Minibinder design against a Glassbacteria archease domain

A tyrosine on a β-strand marked this site on the archease domain-containing protein from Candidatus Glassbacteria. Near it lay an isoleucine, a leucine, a lysine-rich N-terminus and a loop with a proline between two glutamates. The binder was a 78-residue helical miniprotein. All structures and outcomes here came from computational prediction, and none was tested in the laboratory.

Target sequence: MKKKKWALFEHTADLGLYIYGRDRRELYEAAAGALMAQITAPEKIRPARERIVELSADSPEALLRDWMAEILYLCNALGWLTAEAGIESLTGNTLKAVLRGEALDSQRHEIGAEIKAVTWHRLKIEKLEPEGILRATVVLDV

Starting binder: MPEPSISPEDLEKMRRFGREVTDDPEDRREFLSLVESGDYMGAARLLARAFMDNGDPEDIEEFIDFLQRAHRELQAQQ

The two are predicted to dock like this:
Amino acid sequence: MKKKKWALFEHTADLGLYIYGRDRRELYEAAAGALMAQITAPEKIRPARERIVELSADSPEALLRDWMAEILYLCNALGWLTAEAGIESLTGNTLKAVLRGEALDSQRHEIGAEIKAVTWHRLKIEKLEPEGILRATVVLDV
Amino acid sequence: MPEPSISPEDLEKMRRFGREVTDDPEDRREFLSLVESGDYMGAARLLARAFMDNGDPEDIEEFIDFLQRAHRELQAQQ
Repeated sequence: MKKKKWALFEHTADLGLYIYGRDRRELYEAAAGALMAQITAPEKIRPARERIVELSADSPEALLRDWMAEILYLCNALGWLTAEAGIESLTGNTLKAVLRGEALDSQRHEIGAEIKAVTWHRLKIEKLEPEGILRATVVLDV
Repeated sequence: MPEPSISPEDLEKMRRFGREVTDDPEDRREFLSLVESGDYMGAARLLARAFMDNGDPEDIEEFIDFLQRAHRELQAQQ
């Protein structure tokens, strides 16, 4: 995750993210990196094993939230950290992705913020003029 | 043609981002030509594409703020 396409913004006690991409594929891949960067140092996660994720949702925003929530679930519930996320197909509001990562190792990984949820609060994807860079606004419950 | 169509401050930022992101000589030549001819909307579009590949990630918020402001200024020209 050498080239981040996200930024934090101030938002009360929660954690706000702006995530950027030239299209939805780039946006969703950047979202995975943005989330993991809040959890631990991304460079400490080895892309050693693969997991396949397939998701469908009712809208691009819902798919974004569900995508980030799946990555968070893998971390919080299964102790599995995502190093890289590659969207293999994105048709309508259905995606298939390959995640590369590893199990949490308390000797190598320092967990930063405890993230409880990817919320629906202020969730949106907007096309920024003049060239149409996409920006997602996402609020994380911490 | 109204002058200036973009504020001096934003023109300065446009030139700074141009130097930062136009690594390819052809892109740099195109960018400079657009600015020299006063095609600031075209220059902004080129920068938007180039920044996502070549821009300093630390500058993304400043870049996006600049891009949105320049666009608003240029649209106000009718």

The binder initially faced the site with helices 3 and 4. Its Met52, Ile60 and Ile64 gathered around the target's Tyr20, while its Arg49 and Asp53 formed salt bridges with the target's Glu131 and Arg22, respectively. Each trial changed the parent sequence, meaning the best binder so far, and was compared with it. A variant became the parent only by ranking better.

Trial 1 changed Met52 to Val, Asp53 to Gln, Leu67 to Met and His71 to Val, and ranked far worse. No reliable binding pose emerged. In the parent, Met52 lay against the target's Lys5, Tyr20, Gly21, Arg22 and Ile133, and the residues at 67 and 71 touched its Pro130. Shortening Met52 and removing the charge of Asp53 were both plausible costs, but their effects could not be separated.

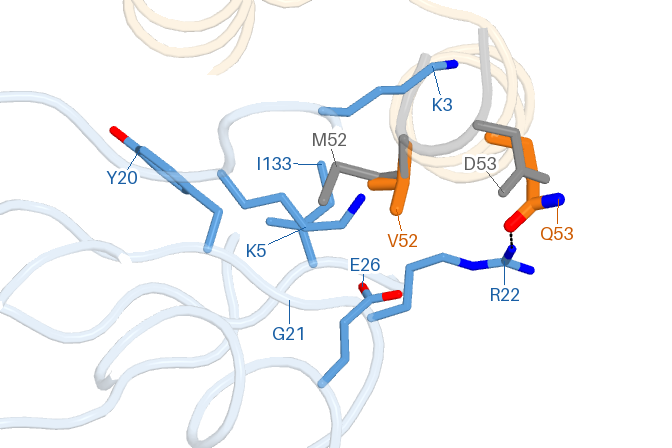
Met52 to Val and Asp53 to Gln near target Lys3, Tyr20 and Arg22, with old side chains gray, new ones orange and target residues blue. These views use one predicted model apiece and draw its polar contacts as dashes; the text follows the consensus of the predictions, so the two can differ.

Trial 2, Met41 to Phe in helix 3, ranked worse. The methionine had rested on the target's Pro130, whereas the phenylalanine made no lasting contact. A rigid ring may have been unable to follow the flexible chain's path to the proline.

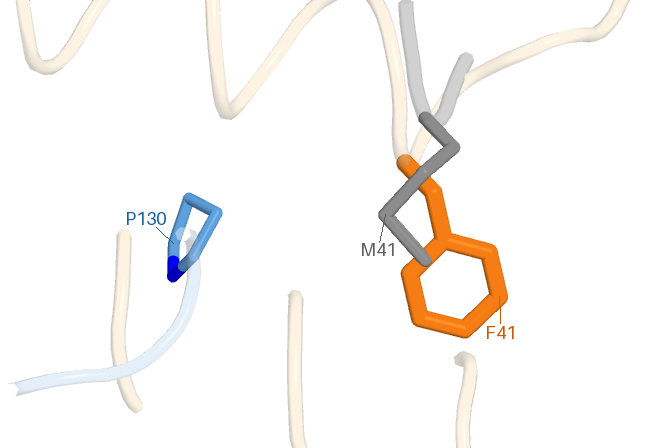
Met41 to Phe beside target Pro130.

Changing Gln68 to Met in helix 4 made trial 3 rank far worse. The glutamine had only grazed the target's Leu128 and Glu129, yet the variant could not be docked with confidence. Such light contacts did not explain so large a drop.

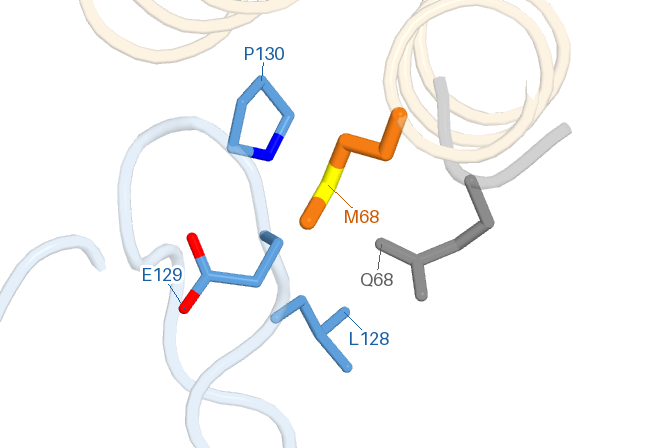
Gln68 to Met, overlaid on the parent's pose, with target Leu128, Glu129 and Pro130.

In trial 4, Met52 to Arg ranked far worse, and the complex had no dependable pose. The change put a positive charge where a nonpolar chain had lain between the target's Lys5 and Arg22. Repulsion and the cost of burying a charge against its Tyr20 and Ile133 were likely reasons.

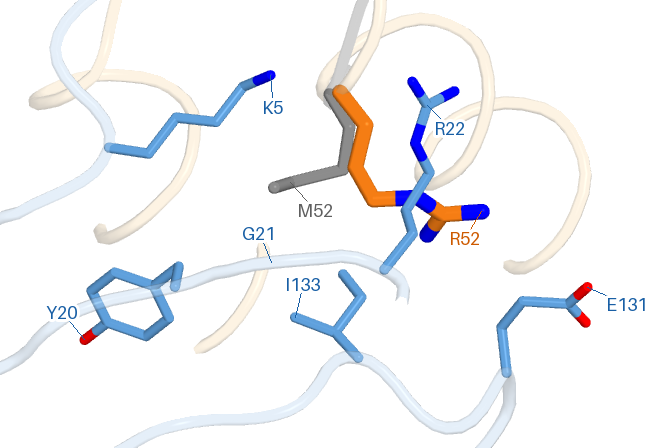
Met52 to Arg, overlaid on the parent's pose, among target Lys5, Tyr20, Arg22 and Ile133.

Trial 5 changed Ile64 to Gly and ranked worse. The isoleucine had covered the target's Tyr20, Leu128 and Ile133, while glycine scarcely reached Tyr20. The binder gained some contacts along helix 3, but its Pro57, Ile60 and Glu61 lost their hold on the target's Lys4, Lys5 and Ala7. Glycine probably left the hydrophobic patch uncovered and may also have loosened helix 4.

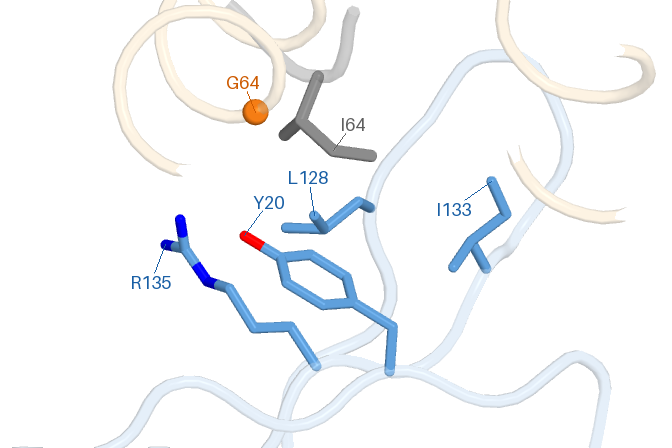
Ile64 to Gly facing target Tyr20, Leu128 and Ile133.

Trial 6 combined Ala48 to Ser, Arg49 to Tyr, Ile60 to Ala and Ile64 to Met, and ranked far worse. The binder's placement became uncertain. The changes removed the charge that paired with the target's Glu131 and altered both isoleucines against its Tyr20, so several supports may have failed together.

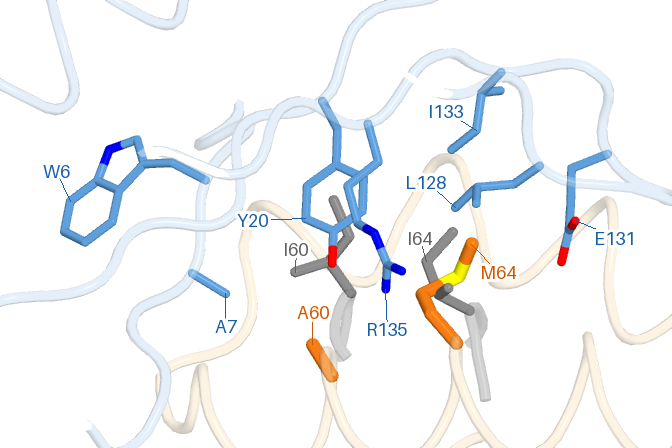
Ile64 to Met and Ile60 to Ala near target Ala7, Tyr20, Leu128 and Ile133.

With Met52 to Ser, trial 7 ranked far worse and gave no trustworthy pose. Serine is small and polar, and presumably could not cover the surface that methionine had occupied around the target's Tyr20, Gly21 and Ile133.

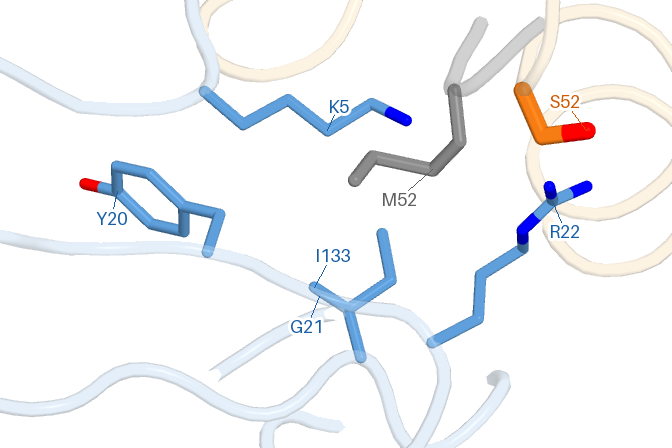
Met52 to Ser, overlaid on the parent's pose, with target Tyr20, Gly21 and Ile133.

Trial 8 changed Arg45 to Leu, Ile64 to Met, Leu67 to Asp and Gln68 to Trp, and ranked far worse. No convincing complex was predicted. The binder's Arg45 and Leu67 had both leaned on the target's Pro130. An aspartate near that loop's Glu129 and Glu131 could have been repelled, though any of the changes might have contributed.

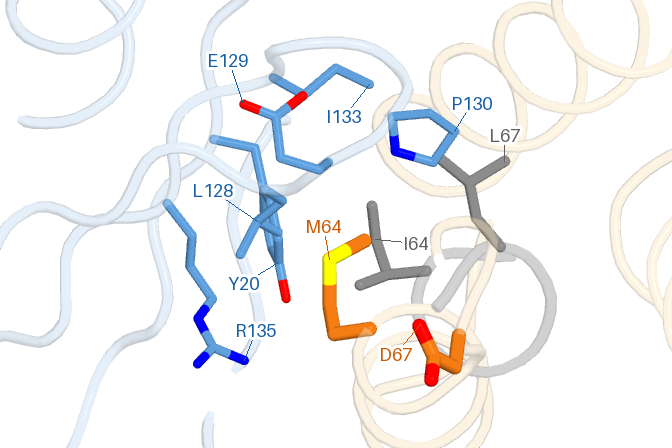
Ile64 to Met and Leu67 to Asp near target Tyr20, Leu128, Glu129 and Pro130.

Trial 9, Met52 to Leu, ranked better and became the parent sequence. Leucine kept the contacts with the target's Lys5, Tyr20 and Gly21, though not those with Arg22 and Ile133, so added contact did not explain the gain. Leucine is about as large and nonpolar as methionine but less flexible, and it sits well in a helix. It may have supplied the bulk that serine and valine lacked, without arginine's charge.

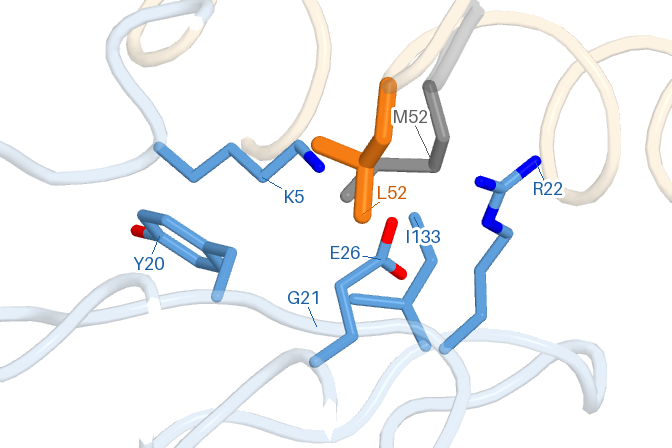
Met52 to Leu among target Lys5, Tyr20, Gly21, Arg22 and Ile133.

In trial 10, Phe51 to Trp in helix 3 ranked worse. Neither ring held a contact with the target. The neighboring binder residue, Leu52, gained the target's Ile133 but lost its Tyr20, suggesting that the larger ring disturbed nearby packing in this sequence.

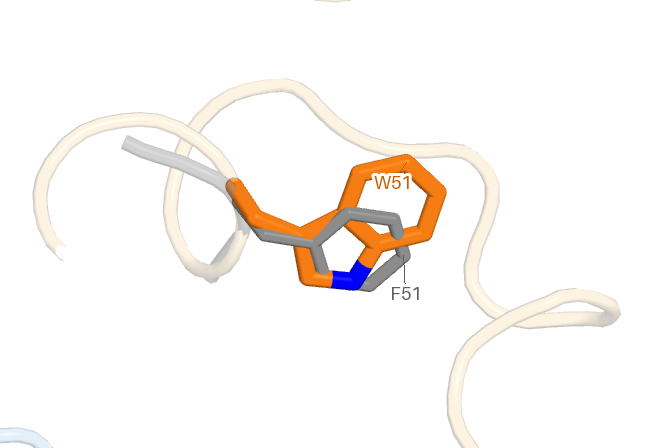
Phe51 to Trp, with no target residue close enough to be drawn.

Trial 11 combined Ala44 to Leu, Phe51 to Trp, Pro57 to Val and His71 to Glu. It ranked better, and all four changes were carried forward. Trp51 now lay against the target's Lys5, Tyr20 and Ile133, with a backbone hydrogen bond to Lys5. Leu44, like the alanine, only brushed the target's Pro130. Val57 gave up the proline's contacts with target Lys3 and Lys4, and Glu71 kept Pro130 but lost Glu129.

Elsewhere, the binder's Leu52 and Asn54 gained hydrogen bonds to the target's Arg22 and Met1, while its Arg49 lost one to Arg22. Since tryptophan alone had ranked worse, its new fit apparently depended on the accompanying changes. Removing the rigid proline may have let the loop between the helices resettle, but no trial isolated this.

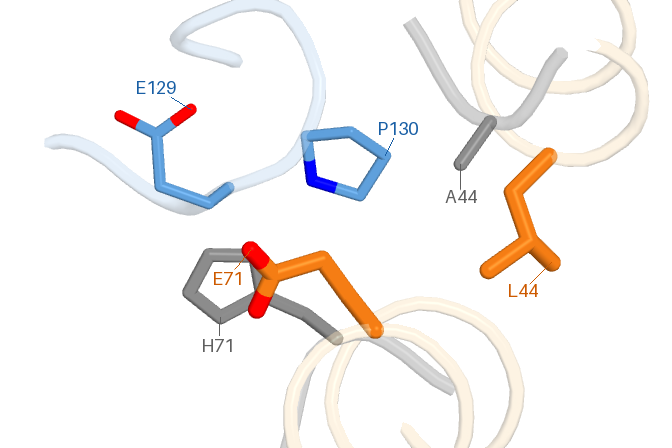
His71 to Glu and Ala44 to Leu near target Glu129 and Pro130.

Trial 12 changed Asp23 to Glu, Trp51 to Phe, Asn54 to Tyr and Asp56 to Met, and ranked worse. Phe51 reached only the target's Tyr20. In the binder's loop, Tyr54 lost the asparagine's hydrogen bonds to the backbone of target Met1 and Lys3, and Met56 left Lys3. Position 23 made no steady contact either way. Despite new hydrogen bonds from binder Leu52 and Asp53, a looser hold on the target's N-terminus was a possible cause.

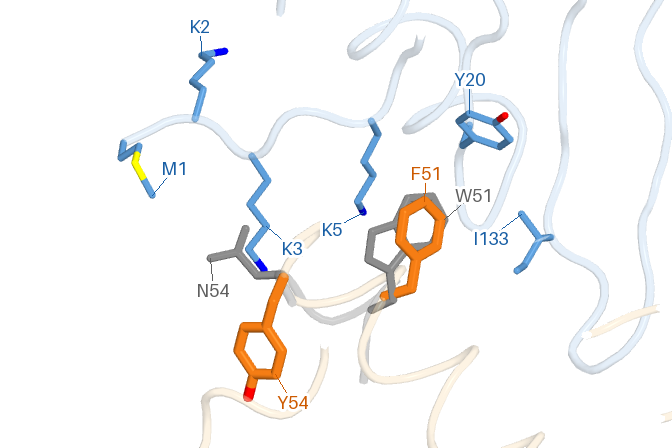
Trp51 to Phe and Asn54 to Tyr near target Met1, Lys3, Lys5, Tyr20 and Ile133.

Arg45 to Glu, Arg49 to Val, Asp56 to Tyr and Ile64 to Met together ranked worse in trial 13. Val49 could not keep the salt bridge to the target's Glu131, and Glu45 brought a negative charge close to that same residue. Tyr56 still touched target Lys3, and Met64 added Ile133 to its Tyr20 contact. The unfavorable charge probably outweighed the extra packing, though the binder's Gly55 also lost a hydrogen bond to target Lys5.

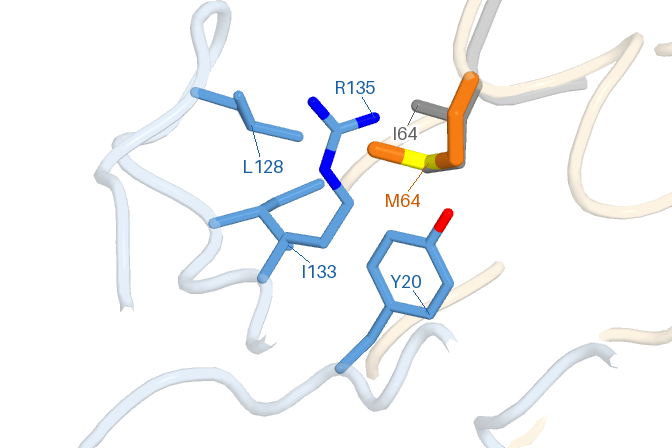
Ile64 to Met facing target Tyr20, Leu128 and Ile133.

Trial 14 changed Leu44 to Val, Asn54 to Asp, Ile64 to Tyr and Gln68 to Met, and ranked far worse. The contacts looked richer: Val44 met the target's Pro130, Asp54 traded hydrogen bonds for a salt bridge to its Lys3, and Tyr64 spanned its Tyr20, Leu128 and Ile133. Met68 stayed on target Leu128. However, the binder's Glu71 now lay near the like charge of target Glu129, and Met68 had already fared badly alone. Either could have contributed.

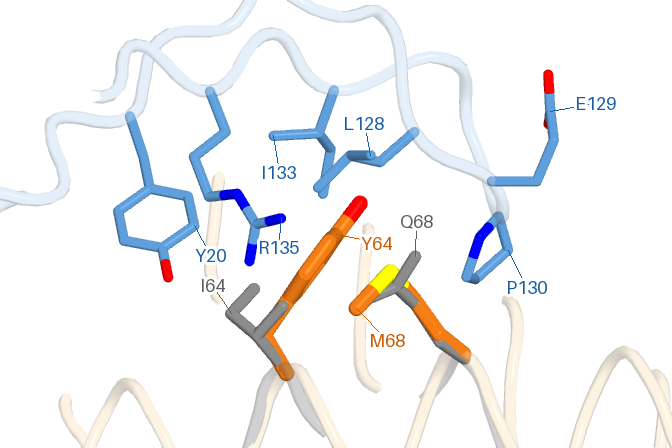
Ile64 to Tyr and Gln68 to Met near target Tyr20, Leu128, Glu129 and Ile133.

Trial 15, Asn54 to Gln, ranked about the same, so the parent stayed. The longer amide kept a hydrogen bond to the backbone of target Lys3 but lost the one to Met1, along with the packing on Lys2 and Lys3. Those contacts at the tip of the target's chain seemed to matter little.

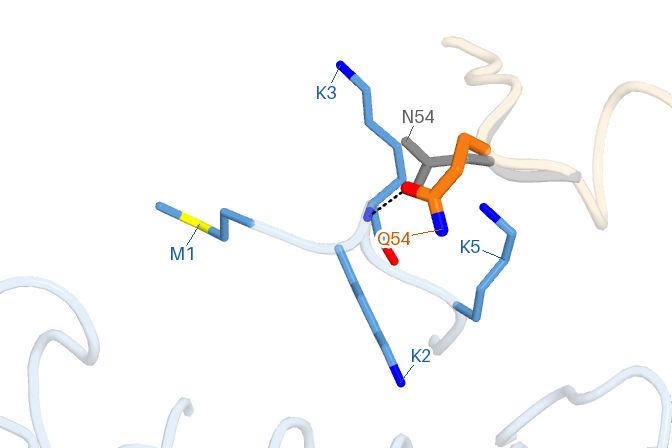
Asn54 to Gln beside target Met1, Lys2, Lys3 and Lys5.

Changing Ile60 to Arg in trial 16 ranked far worse and left the pose unresolved. The isoleucine in helix 4 had sat against the target's Lys4 and Tyr20. As at position 52, a positive charge was probably ill suited to an aromatic surface bordered by lysines.

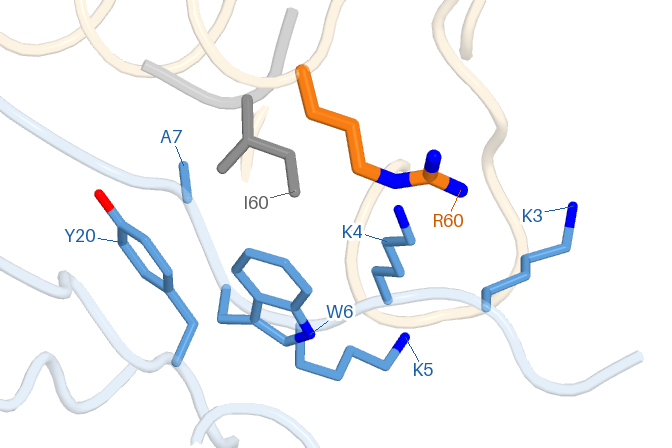
Ile60 to Arg near target Lys3, Lys4, Lys5 and Tyr20.

Trial 17 changed Glu71 to Asn, ranked better and became the parent sequence. Glutamate had touched only the target's Pro130, whereas asparagine touched Glu129 too, and the binder's Leu44 settled onto Pro130. A neutral amide likely let the end of helix 4 approach the acidic loop without repulsion.

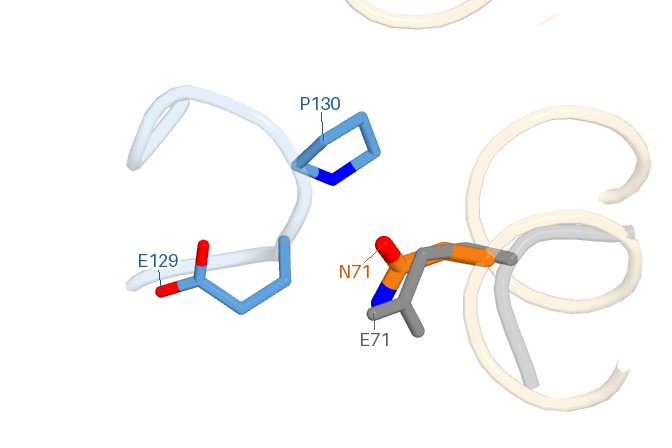
Glu71 to Asn beside target Glu129 and Pro130.

Trial 18 combined Trp51 to Phe, Asn54 to Asp, Asp56 to Glu and Glu61 to Lys. It ranked about the same and was not kept. Phe51 retained the target's Lys5 and Tyr20 but lost Ile133, and both it and binder Gly55 lacked the former hydrogen bonds to Lys5. Lys61 kept target Tyr18 but left Ala7. New salt bridges from Asp54 to target Lys5 and from Glu56 to target Lys3 may have offset these losses.

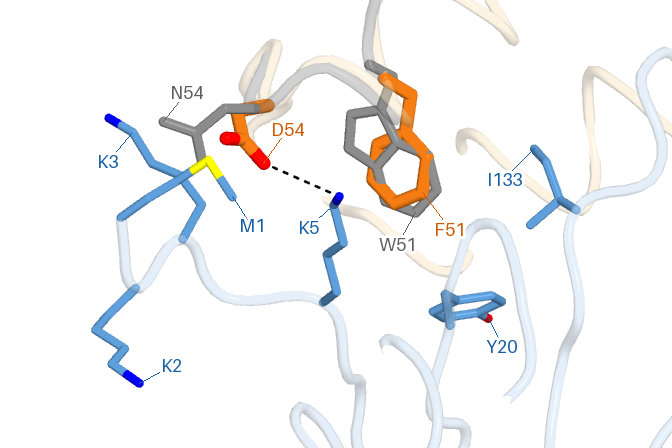
Trp51 to Phe and Asn54 to Asp near target Lys3, Lys5, Tyr20 and Ile133.

In trial 19, Asn54 to Tyr ranked about the same, leaving the parent in place. Tyrosine only skimmed the target's Lys3 and lost the hydrogen bond to its backbone. Position 54 therefore appeared tolerant, and this change alone was unlikely to explain the drop in trial 12.

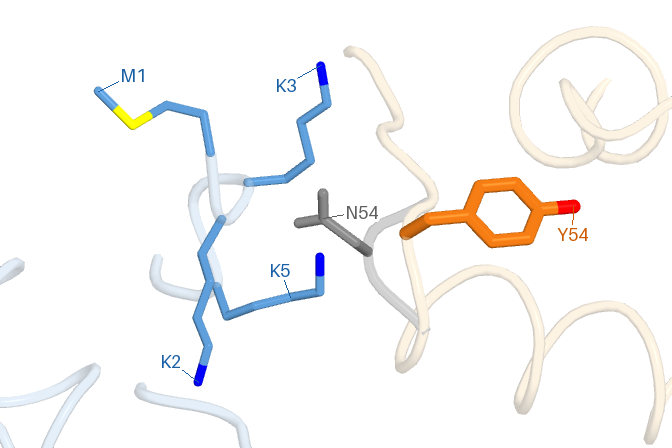
Asn54 to Tyr beside target Met1, Lys2, Lys3 and Lys5.

The overall best was the design from trial 17, which ranked far better than the start and had a confidently predicted interface. It carried Ala44 to Leu, Phe51 to Trp, Met52 to Leu, Pro57 to Val and His71 to Asn.

Final binder: MPEPSISPEDLEKMRRFGREVTDDPEDRREFLSLVESGDYMGALRLLARAWLDNGDVEDIEEFIDFLQRANRELQAQQ

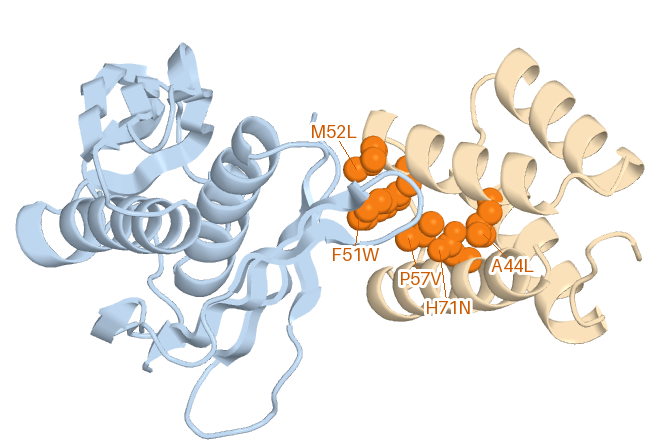
The whole final complex, with the target pale blue, the binder pale orange and side chains that differ from the start as orange spheres.

The predictions favored a nonpolar cluster over the target's Tyr20 and Ile133, made by binder positions 51, 52, 60 and 64. Leucine did best at 52, and isoleucine was never improved upon at 60 or 64. Tryptophan at 51 reached the target only alongside other changes, and phenylalanine could stand in for it in one combination. Arginine at 52 or 60, serine at 52 and glycine at 64 were all disfavored.

Around this cluster, the predictions favored matching the target's charges. The best design set Arg45 and Arg49 against target Glu131 and Asp53 against target Arg22, although these were never changed singly. Near target Glu129 and Pro130, neutral Asn71 was preferred to glutamate, and variants that added an acid beside this loop at 45 or 67 ranked worse. Binder Met41 and Gln68 were better left alone, while position 54 accepted varied side chains. Overall, the modelled site called for close hydrophobic packing on its strands, positive or neutral partners at its acidic loop, and no added positive charge between its lysines and Tyr20.